Biochemist: This site poses a mixed chemical problem. Acidic side chains sit beside greasy methionines and aromatic rings, with basic residues close by, so a binder has to satisfy charge and bury hydrophobic surface in the same small footprint. The target is a pyrin domain-containing protein from Salmoninae, and the chain shown may be only one domain of it. Pyrin domains are best known for pairing with one another in inflammasome signalling. The binder is a nanobody, and both chains are numbered sequentially from their first residue.

Target sequence: MIIVVFHCLDVSRSYNAWIGILRRLLATLEELVTDELKMFQWFLNQNVLEGFSSIPSSRLENADRQDTVDKMVETYGPEGAVKISLEILRKMDQNNLAENLIICP

Starting nanobody: QVQLQESGGGLVQAGGSLRLSCAASGSISIFNYMGWYRQAPGKLRELVAAILRNGNTFYADSVKGRFTISRDNAKNTVYLQMNSLKAEDTAVYYCNAVRRVGGERYSYWGQGTQVTVSS

Modelled complex:
Amino acid sequence: MIIVVFHCLDVSRSYNAWIGILRRLLATLEELVTDELKMFQWFLNQNVLEGFSSIPSSRLENADRQDTVDKMVETYGPEGAVKISLEILRKMDQNNLAENLIICP
Amino acid sequence: QVQLQESGGGLVQAGGSLRLSCAASGSISIFNYMGWYRQAPGKLRELVAAILRNGNTFYADSVKGRFTISRDNAKNTVYLQMNSLKAEDTAVYYCNAVRRVGGERYSYWGQGTQVTVSS
Repeated sequence: MIIVVFHCLDVSRSYNAWIGILRRLLATLEELVTDELKMFQWFLNQNVLEGFSSIPSSRLENADRQDTVDKMVETYGPEGAVKISLEILRKMDQNNLAENLIICP
Repeated sequence: QVQLQESGGGLVQAGGSLRLSCAASGSISIFNYMGWYRQAPGKLRELVAAILRNGNTFYADSVKGRFTISRDNAKNTVYLQMNSLKAEDTAVYYCNAVRRVGGERYSYWGQGTQVTVSS
């Protein structure tokens, strides 16, 4: 667990901080090529983090990066979406993207 | 620079098994992931399975429970064990390896091996 993520999330409850979270999530998924996005979505369908229910494959069928962000935020909230995304990126050995996601501006 | 060579394809009856191998000309430990794609005539190439450097795996829904990806770093080889084969598994299977260095993505492909599943 990276302690920096918790500090960013504490300040992110304001409206502007939530918009910043959504932009960072989208920018992160935009670094994935199509097949890597499919891997990411596959992990969302798995139970990768305790306390986070999986997103069924049917809800992600033909989902683009924005759709995927929207589904994560809908399912887990903005803070939860960051937590699950970090876990998935680490499982995908995308450590640079995970670090970029947790770095506050 | 890195070359990938697939082997193990062929003709097999439905319900049968095949094991594909992908031998690399250099160390496979440098790749963020390696995987298998397949392309049937008139279809787009699709990712079938991947094994990541940390050992985690990915499977397309159409092959989950039937196919197993594995690797042997000492032999610089990745395998695809294909069980309970179906006619719809007929395709050319390609090995792929991806390396990310400082944000740059490098992708390497084999020449492919034909898998044909007869009823």

Structural biologist: Keep one thing in mind throughout: the structures and the changes in binding are all calculated, and none has been measured.

Biochemist: Let's begin in CDR3, with Arg100His and Arg105Asn together. In the starting design, Arg100 hydrogen-bonds to the backbone of the target's Glu31 and forms a salt bridge with its Glu36. Arg105 also pairs with Glu36 and packs against Val33. How does the double variant do?

Structural biologist: It comes out far behind in the prediction, so the starting design stays the best so far. Neither new side chain is placed reliably, so there are no new contacts to read. A likely reason is the loss of positive charge facing Glu36, though the pair can't tell us which substitution matters more.

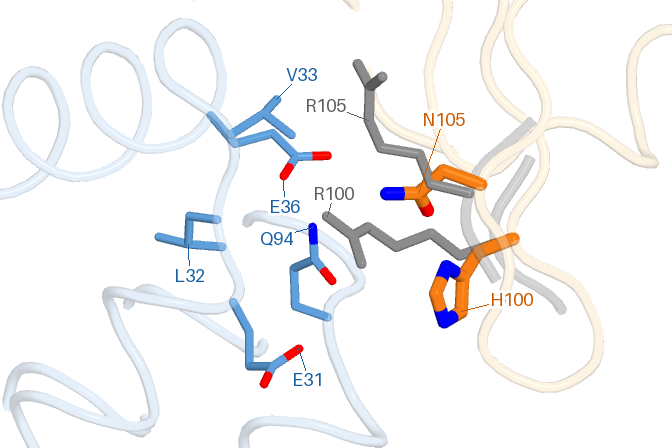
Arg100His and Arg105Asn laid onto the earlier design's pose, near target residues Glu31, Val33 and Glu36, with the old side chains gray, the new ones orange and the target's residues blue. Only one of the repeated predictions is pictured each time, with dashes for its possible hydrogen bonds; the text goes by what most predictions agree on, which may be fewer bonds.

Biochemist: Now Arg100Tyr alone, leaving Arg105 in place. The arginine being replaced is the one that holds Glu31's backbone and Glu36.

Structural biologist: This variant is expected to be a much weaker binder, and it is not kept. The position of Tyr100 is uncertain. Tyrosine is neutral, so in this setting it probably can't make up for the lost salt bridge to Glu36.

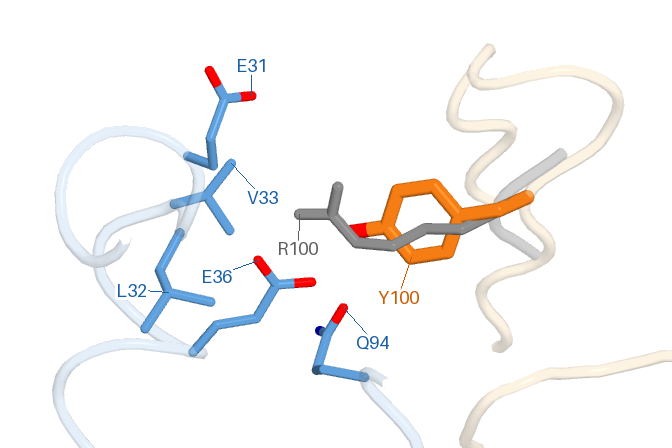
Arg100Tyr laid onto the earlier design's pose, with target residues Glu31, Val33, Glu36 and Gln94.

Biochemist: Moving to CDR2, what of Thr57Leu with Phe58Tyr? Thr57 only grazes the target's Trp42 and Phe43, while Phe58 packs against Met39 and Trp42.

Structural biologist: Predicted affinity is lower, by a plain margin, and both original residues stay. The model gives no dependable position for either new side chain. Perhaps the added hydroxyl of tyrosine sits poorly against such a greasy surface, but the leucine changed too, so the blame can't be assigned.

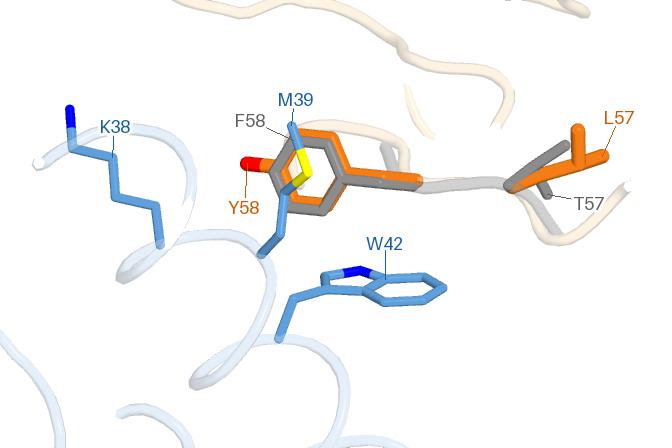
Thr57Leu and Phe58Tyr beside target residues Met39 and Trp42.

Biochemist: Next, Tyr33Leu in CDR1 plus Arg53Gly in CDR2. Tyr33 hydrogen-bonds to Glu36 and packs on Glu36 and Met39. Arg53 packs on Asp93 and forms a salt bridge with it.

Structural biologist: The prediction is a large loss, so neither substitution is carried forward. Neither residue's new placement can be trusted. Leucine can't hydrogen-bond through its side chain and glycine has no side chain to offer, so polar contacts probably go at both ends, in shares we can't separate.

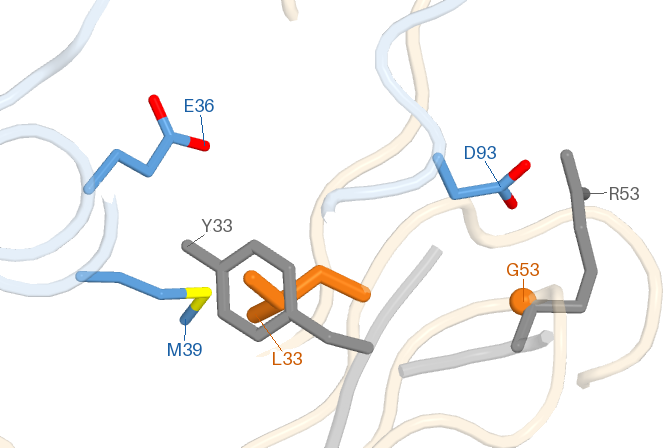
Tyr33Leu and Arg53Gly, with target residues Glu36, Met39 and Asp93.

Biochemist: Back to position 100, this time with Arg100Gly. It removes the whole side chain that reaches Glu31's backbone and Glu36.

Structural biologist: The variant is predicted to weaken binding severely, and Arg100 remains in the best design so far. The region around Gly100 isn't modelled with confidence. Glycine brings neither charge nor bulk, which probably leaves Glu36 less well satisfied.

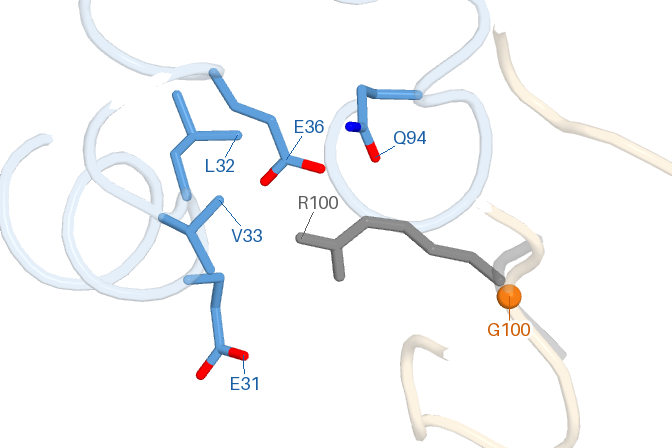
Arg100Gly laid onto the earlier design's pose, near target residues Glu31 and Glu36.

Biochemist: What about Thr57Phe on its own? Thr57 has only that light touch on Trp42 and Phe43, and phenylalanine would put an aromatic ring near two others.

Structural biologist: It falls behind in the prediction, clearly but not drastically, so Thr57 stays. Phe57 has no trustworthy pose. Its bulk may simply be too much for a place where a small side chain sits at the edge of the contact.

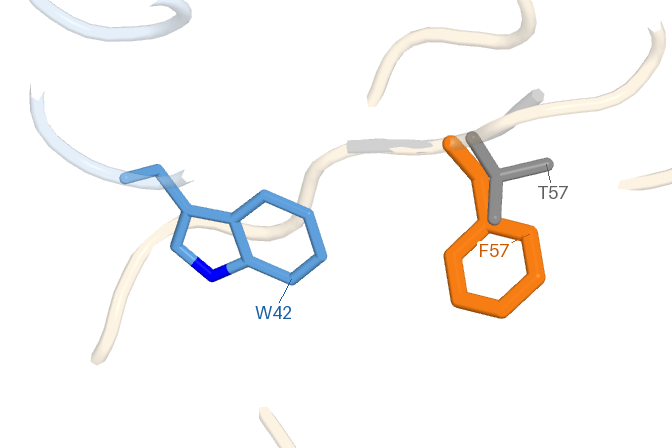
Thr57Phe beside the target's Trp42.

Biochemist: Then Leu52Arg, also in CDR2. Leu52 packs on the target's Met92.

Structural biologist: Here the predicted loss is large, and Leu52 is retained. Arg52 can't be placed with confidence. A charged side chain is a poor substitute for a greasy one against methionine, which is the probable cause.

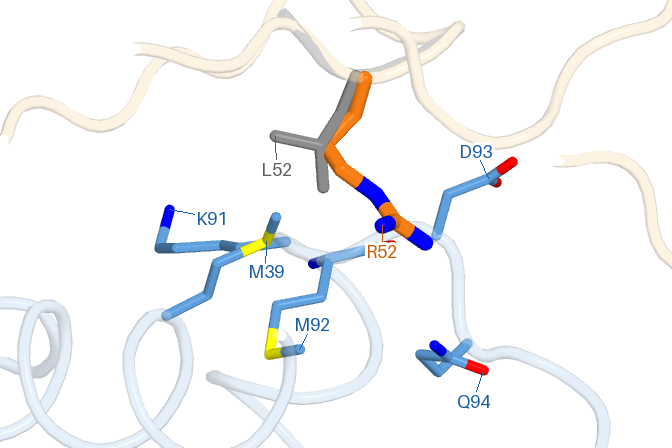
Leu52Arg laid onto the earlier design's pose, with target residues Met39, Lys91, Met92 and Asp93.

Biochemist: Stay at 52 but go aromatic: Leu52Phe, combined with Arg100Tyr. The old pair are Leu52, packed on Met92, and Arg100, bound to Glu31's backbone and Glu36.

Structural biologist: This variant comes out ahead by a plain margin, and both substitutions enter the best design so far. Phe52 now packs on Met39 and Phe43 as well as Met92, and Tyr100 hydrogen-bonds to Glu36. Elsewhere, Asn56 packs on Lys91 and Lys64 hydrogen-bonds to Gln46, while Leu47 loses its packing on Asp35.

Biochemist: Yet Arg100Tyr alone does badly.

Structural biologist: Yes, so the tyrosine's effect depends on its setting. The larger greasy surface of Phe52 may offset the lost charge, but Leu52Phe isn't tested alone, and the gain belongs to the pair.

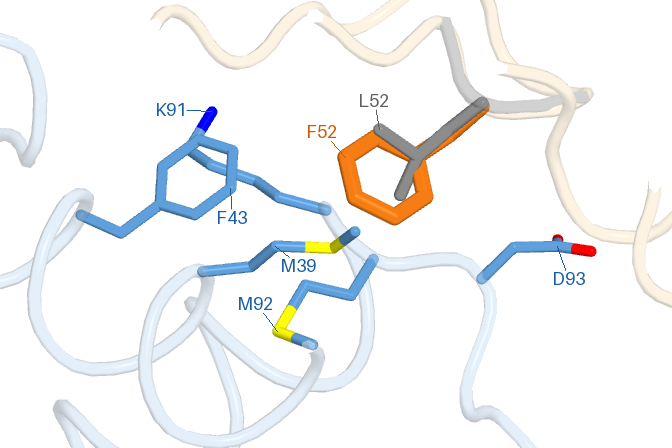
Leu52Phe beside target residues Met39, Phe43 and Met92.

Biochemist: With Phe52 and Tyr100 in place, consider Ala50Glu. Ala50 is a small CDR2 residue that just brushes Met39.

Structural biologist: Predicted affinity is far lower, and Ala50 stays. Glu50 has no reliable placement. The likely trouble is a larger, negatively charged side chain arriving next to a hydrophobic methionine.

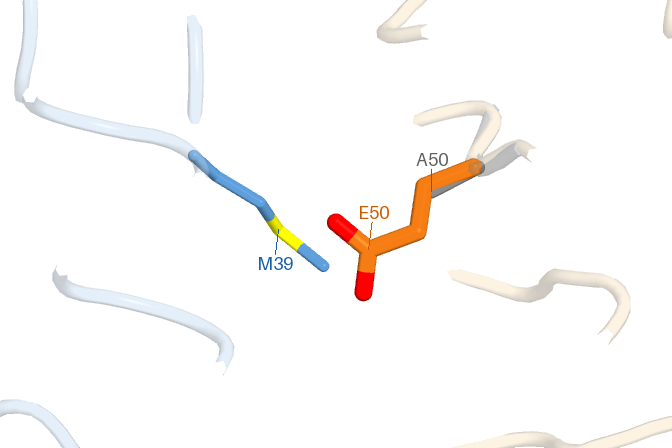
Ala50Glu laid onto the earlier design's pose, next to the target's Met39.

Biochemist: And Phe58Ile? That keeps the position greasy but gives up the ring that packs on Met39 and Trp42.

Structural biologist: It is expected to bind much more weakly, so Phe58 is kept. The new isoleucine isn't confidently positioned. Being hydrophobic is apparently not enough here; the flat aromatic surface probably matters against Trp42 and Met39.

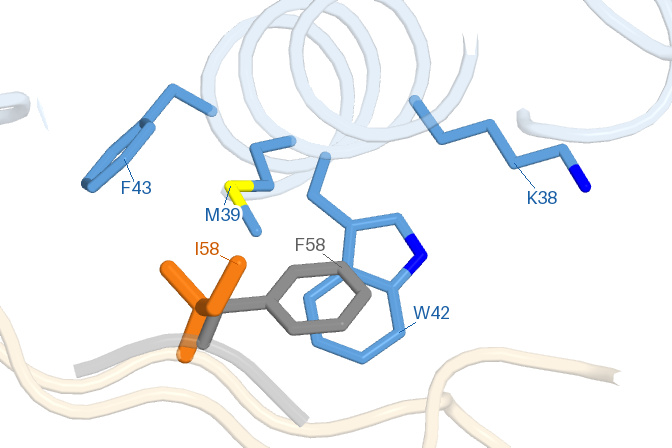
Phe58Ile with target residues Met39, Trp42 and Phe43.

Biochemist: In CDR1, Asn32Tyr swaps a small polar residue for a large aromatic one. Asn32 makes only slight contact with Asp93.

Structural biologist: Another large predicted loss, and Asn32 stays. There is no dependable pose for Tyr32. Size is the simplest suspect, since tyrosine is much bulkier than asparagine.

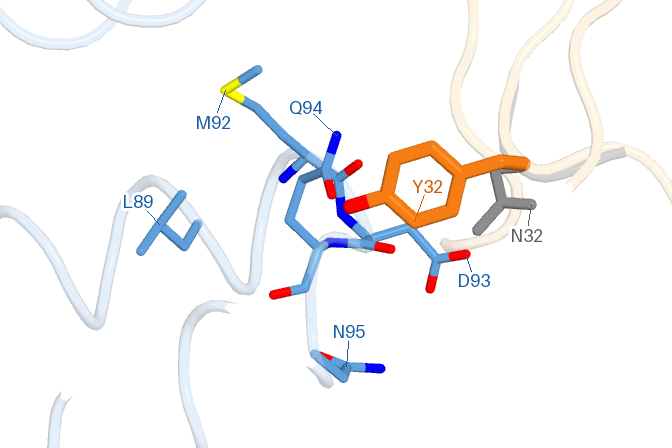
Asn32Tyr laid onto the earlier design's pose, near target residues Met92, Asp93 and Gln94.

Biochemist: Tyr59Gln is curious, because Tyr59 contacts Trp42 through its own backbone, by a hydrogen bond, and not through its side chain.

Structural biologist: The variant is predicted to strengthen binding, plainly, and Gln59 joins the best design so far. The backbone hydrogen bond to Trp42 survives. Leu47 packs on Asp35 again, and Lys64 loses its hydrogen bond to Gln46. The side chain at 59 seems replaceable, but these contacts don't really explain why glutamine does better.

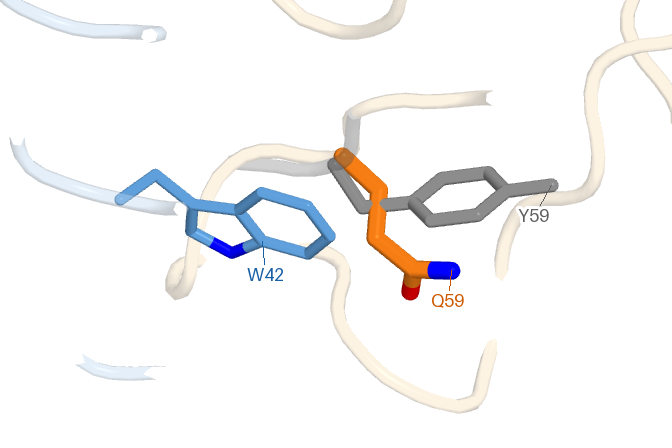
Tyr59Gln beside the target's Trp42.

Biochemist: Now a pair that removes two positive charges: Arg53Phe and Arg105Met. Arg53 bridges to Asp93 and packs on it; Arg105 bridges to Glu36 and packs on Val33.

Structural biologist: It comes out far behind, and both arginines remain. Neither replacement is placed with any certainty. Two neutral side chains facing two acids is the probable weakness, though the pair doesn't show which loss counts.

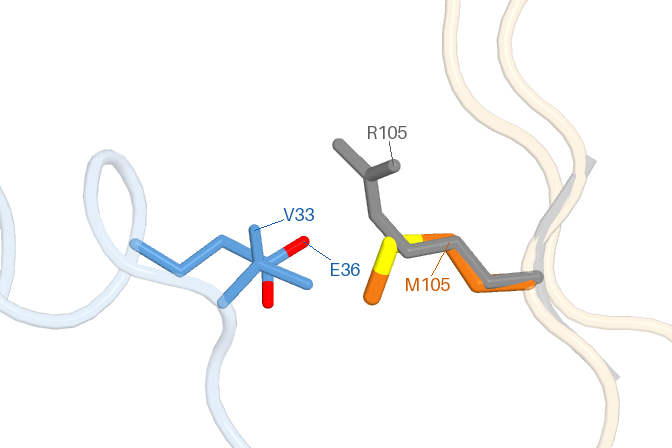
Arg105Met laid onto the earlier design's pose, with target residues Val33 and Glu36.

Biochemist: Asn54Thr is subtler. Asn54 hydrogen-bonds to the backbone of the target's Arg90 and Lys91.

Structural biologist: It brings a plain predicted gain, so Thr54 is carried forward. Thr54 keeps the hydrogen bond to Lys91's backbone, gives up the one to Arg90, and packs on Asp93. Asn56 also loses its hydrogen bond to Lys91's backbone. With contacts both won and lost, the new packing may help, but it isn't a full explanation.

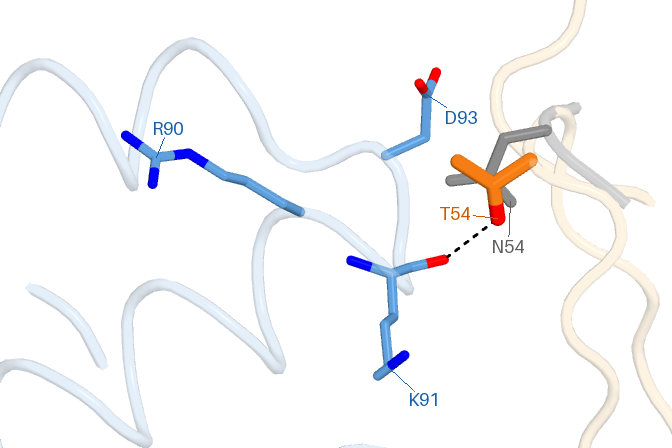
Asn54Thr with target residues Arg90, Lys91 and Asp93.

Biochemist: Would a longer polar side chain do as well there? Thr54Gln replaces the threonine that holds Lys91's backbone and packs on Asp93.

Structural biologist: That variant is predicted to be a weaker binder, by a plain margin, and Thr54 stays. Gln54 only skims Arg90, Asp93 and Asn95, although Asn56 recovers its hydrogen bond to Lys91's backbone. The longer, more flexible side chain probably settles less well than compact threonine.

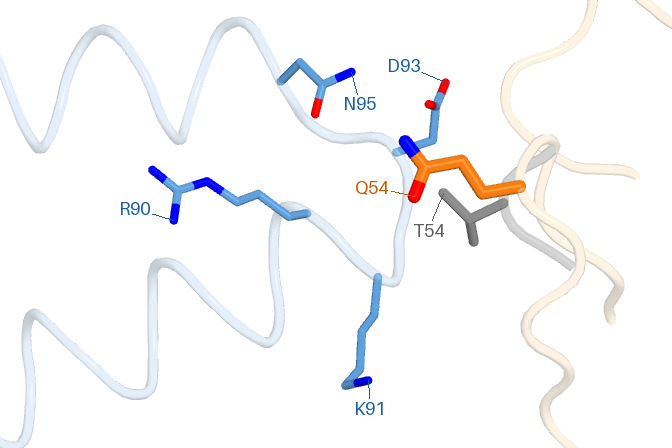
Thr54Gln with target residues Arg90, Lys91, Asp93 and Asn95.

Biochemist: Finally, Arg53Tyr by itself, replacing the arginine that packs on Asp93 and pairs with its charge.

Structural biologist: Predicted binding is essentially unchanged, so the best design so far keeps Arg53. Tyr53 still packs on Asp93 but has no salt bridge. The retained packing may compensate for the missing charge.

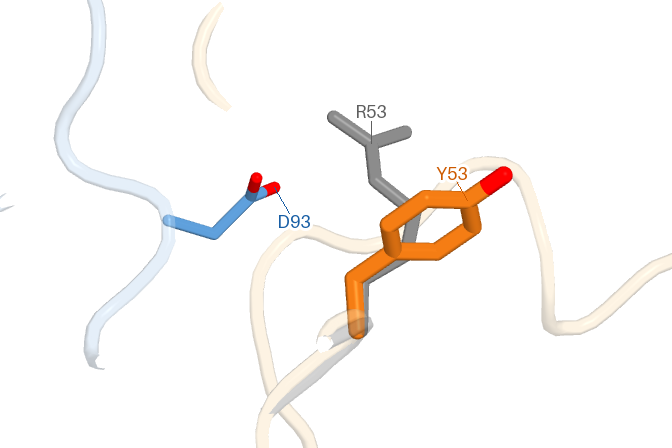
Arg53Tyr beside the target's Asp93.

Biochemist: So which design finishes as the overall best?

Structural biologist: The one carrying Leu52Phe, Arg100Tyr, Tyr59Gln and Asn54Thr. It is predicted to bind far more strongly than the starting nanobody, and its modelled interface is confident.

Final nanobody: QVQLQESGGGLVQAGGSLRLSCAASGSISIFNYMGWYRQAPGKLRELVAAIFRTGNTFQADSVKGRFTISRDNAKNTVYLQMNSLKAEDTAVYYCNAVRYVGGERYSYWGQGTQVTVSS

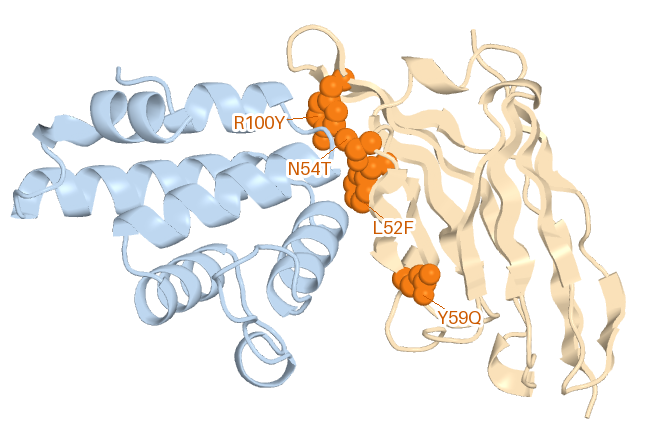
The whole final complex, with the target pale blue, the binder pale orange, and the side chains that differ from the start shown as orange spheres.

Biochemist: What, then, does this target want from a binder?

Structural biologist: The predictions favor an aromatic, greasy centre with polar contacts around it. Phe58 covers Met39 and Trp42, and neither isoleucine nor, in a pair, tyrosine replaces it well. Phe52 reaches Met39, Phe43 and Met92, where arginine fares badly; its benefit is seen only together with Tyr100. Positions 50 and 57 favor staying small, as alanine and threonine.

Biochemist: And the polar rim?

Structural biologist: Glu36 wants partners: Tyr33, Tyr100 and Arg105 in the final model. Position 100 depends on context, since arginine beats tyrosine beside Leu52, yet tyrosine works beside Phe52. Keeping Arg105 and Tyr33 looks prudent, but both are tested only in pairs. Near Asp93, compact Asn32 and Thr54 are favored over bulkier or longer side chains, while position 53 accepts arginine or tyrosine about equally. Gln59 is favored over tyrosine for reasons the contacts leave open. What to avoid is charge against the methionines, extra bulk at the tight edges, and stripping away the partners of Glu36.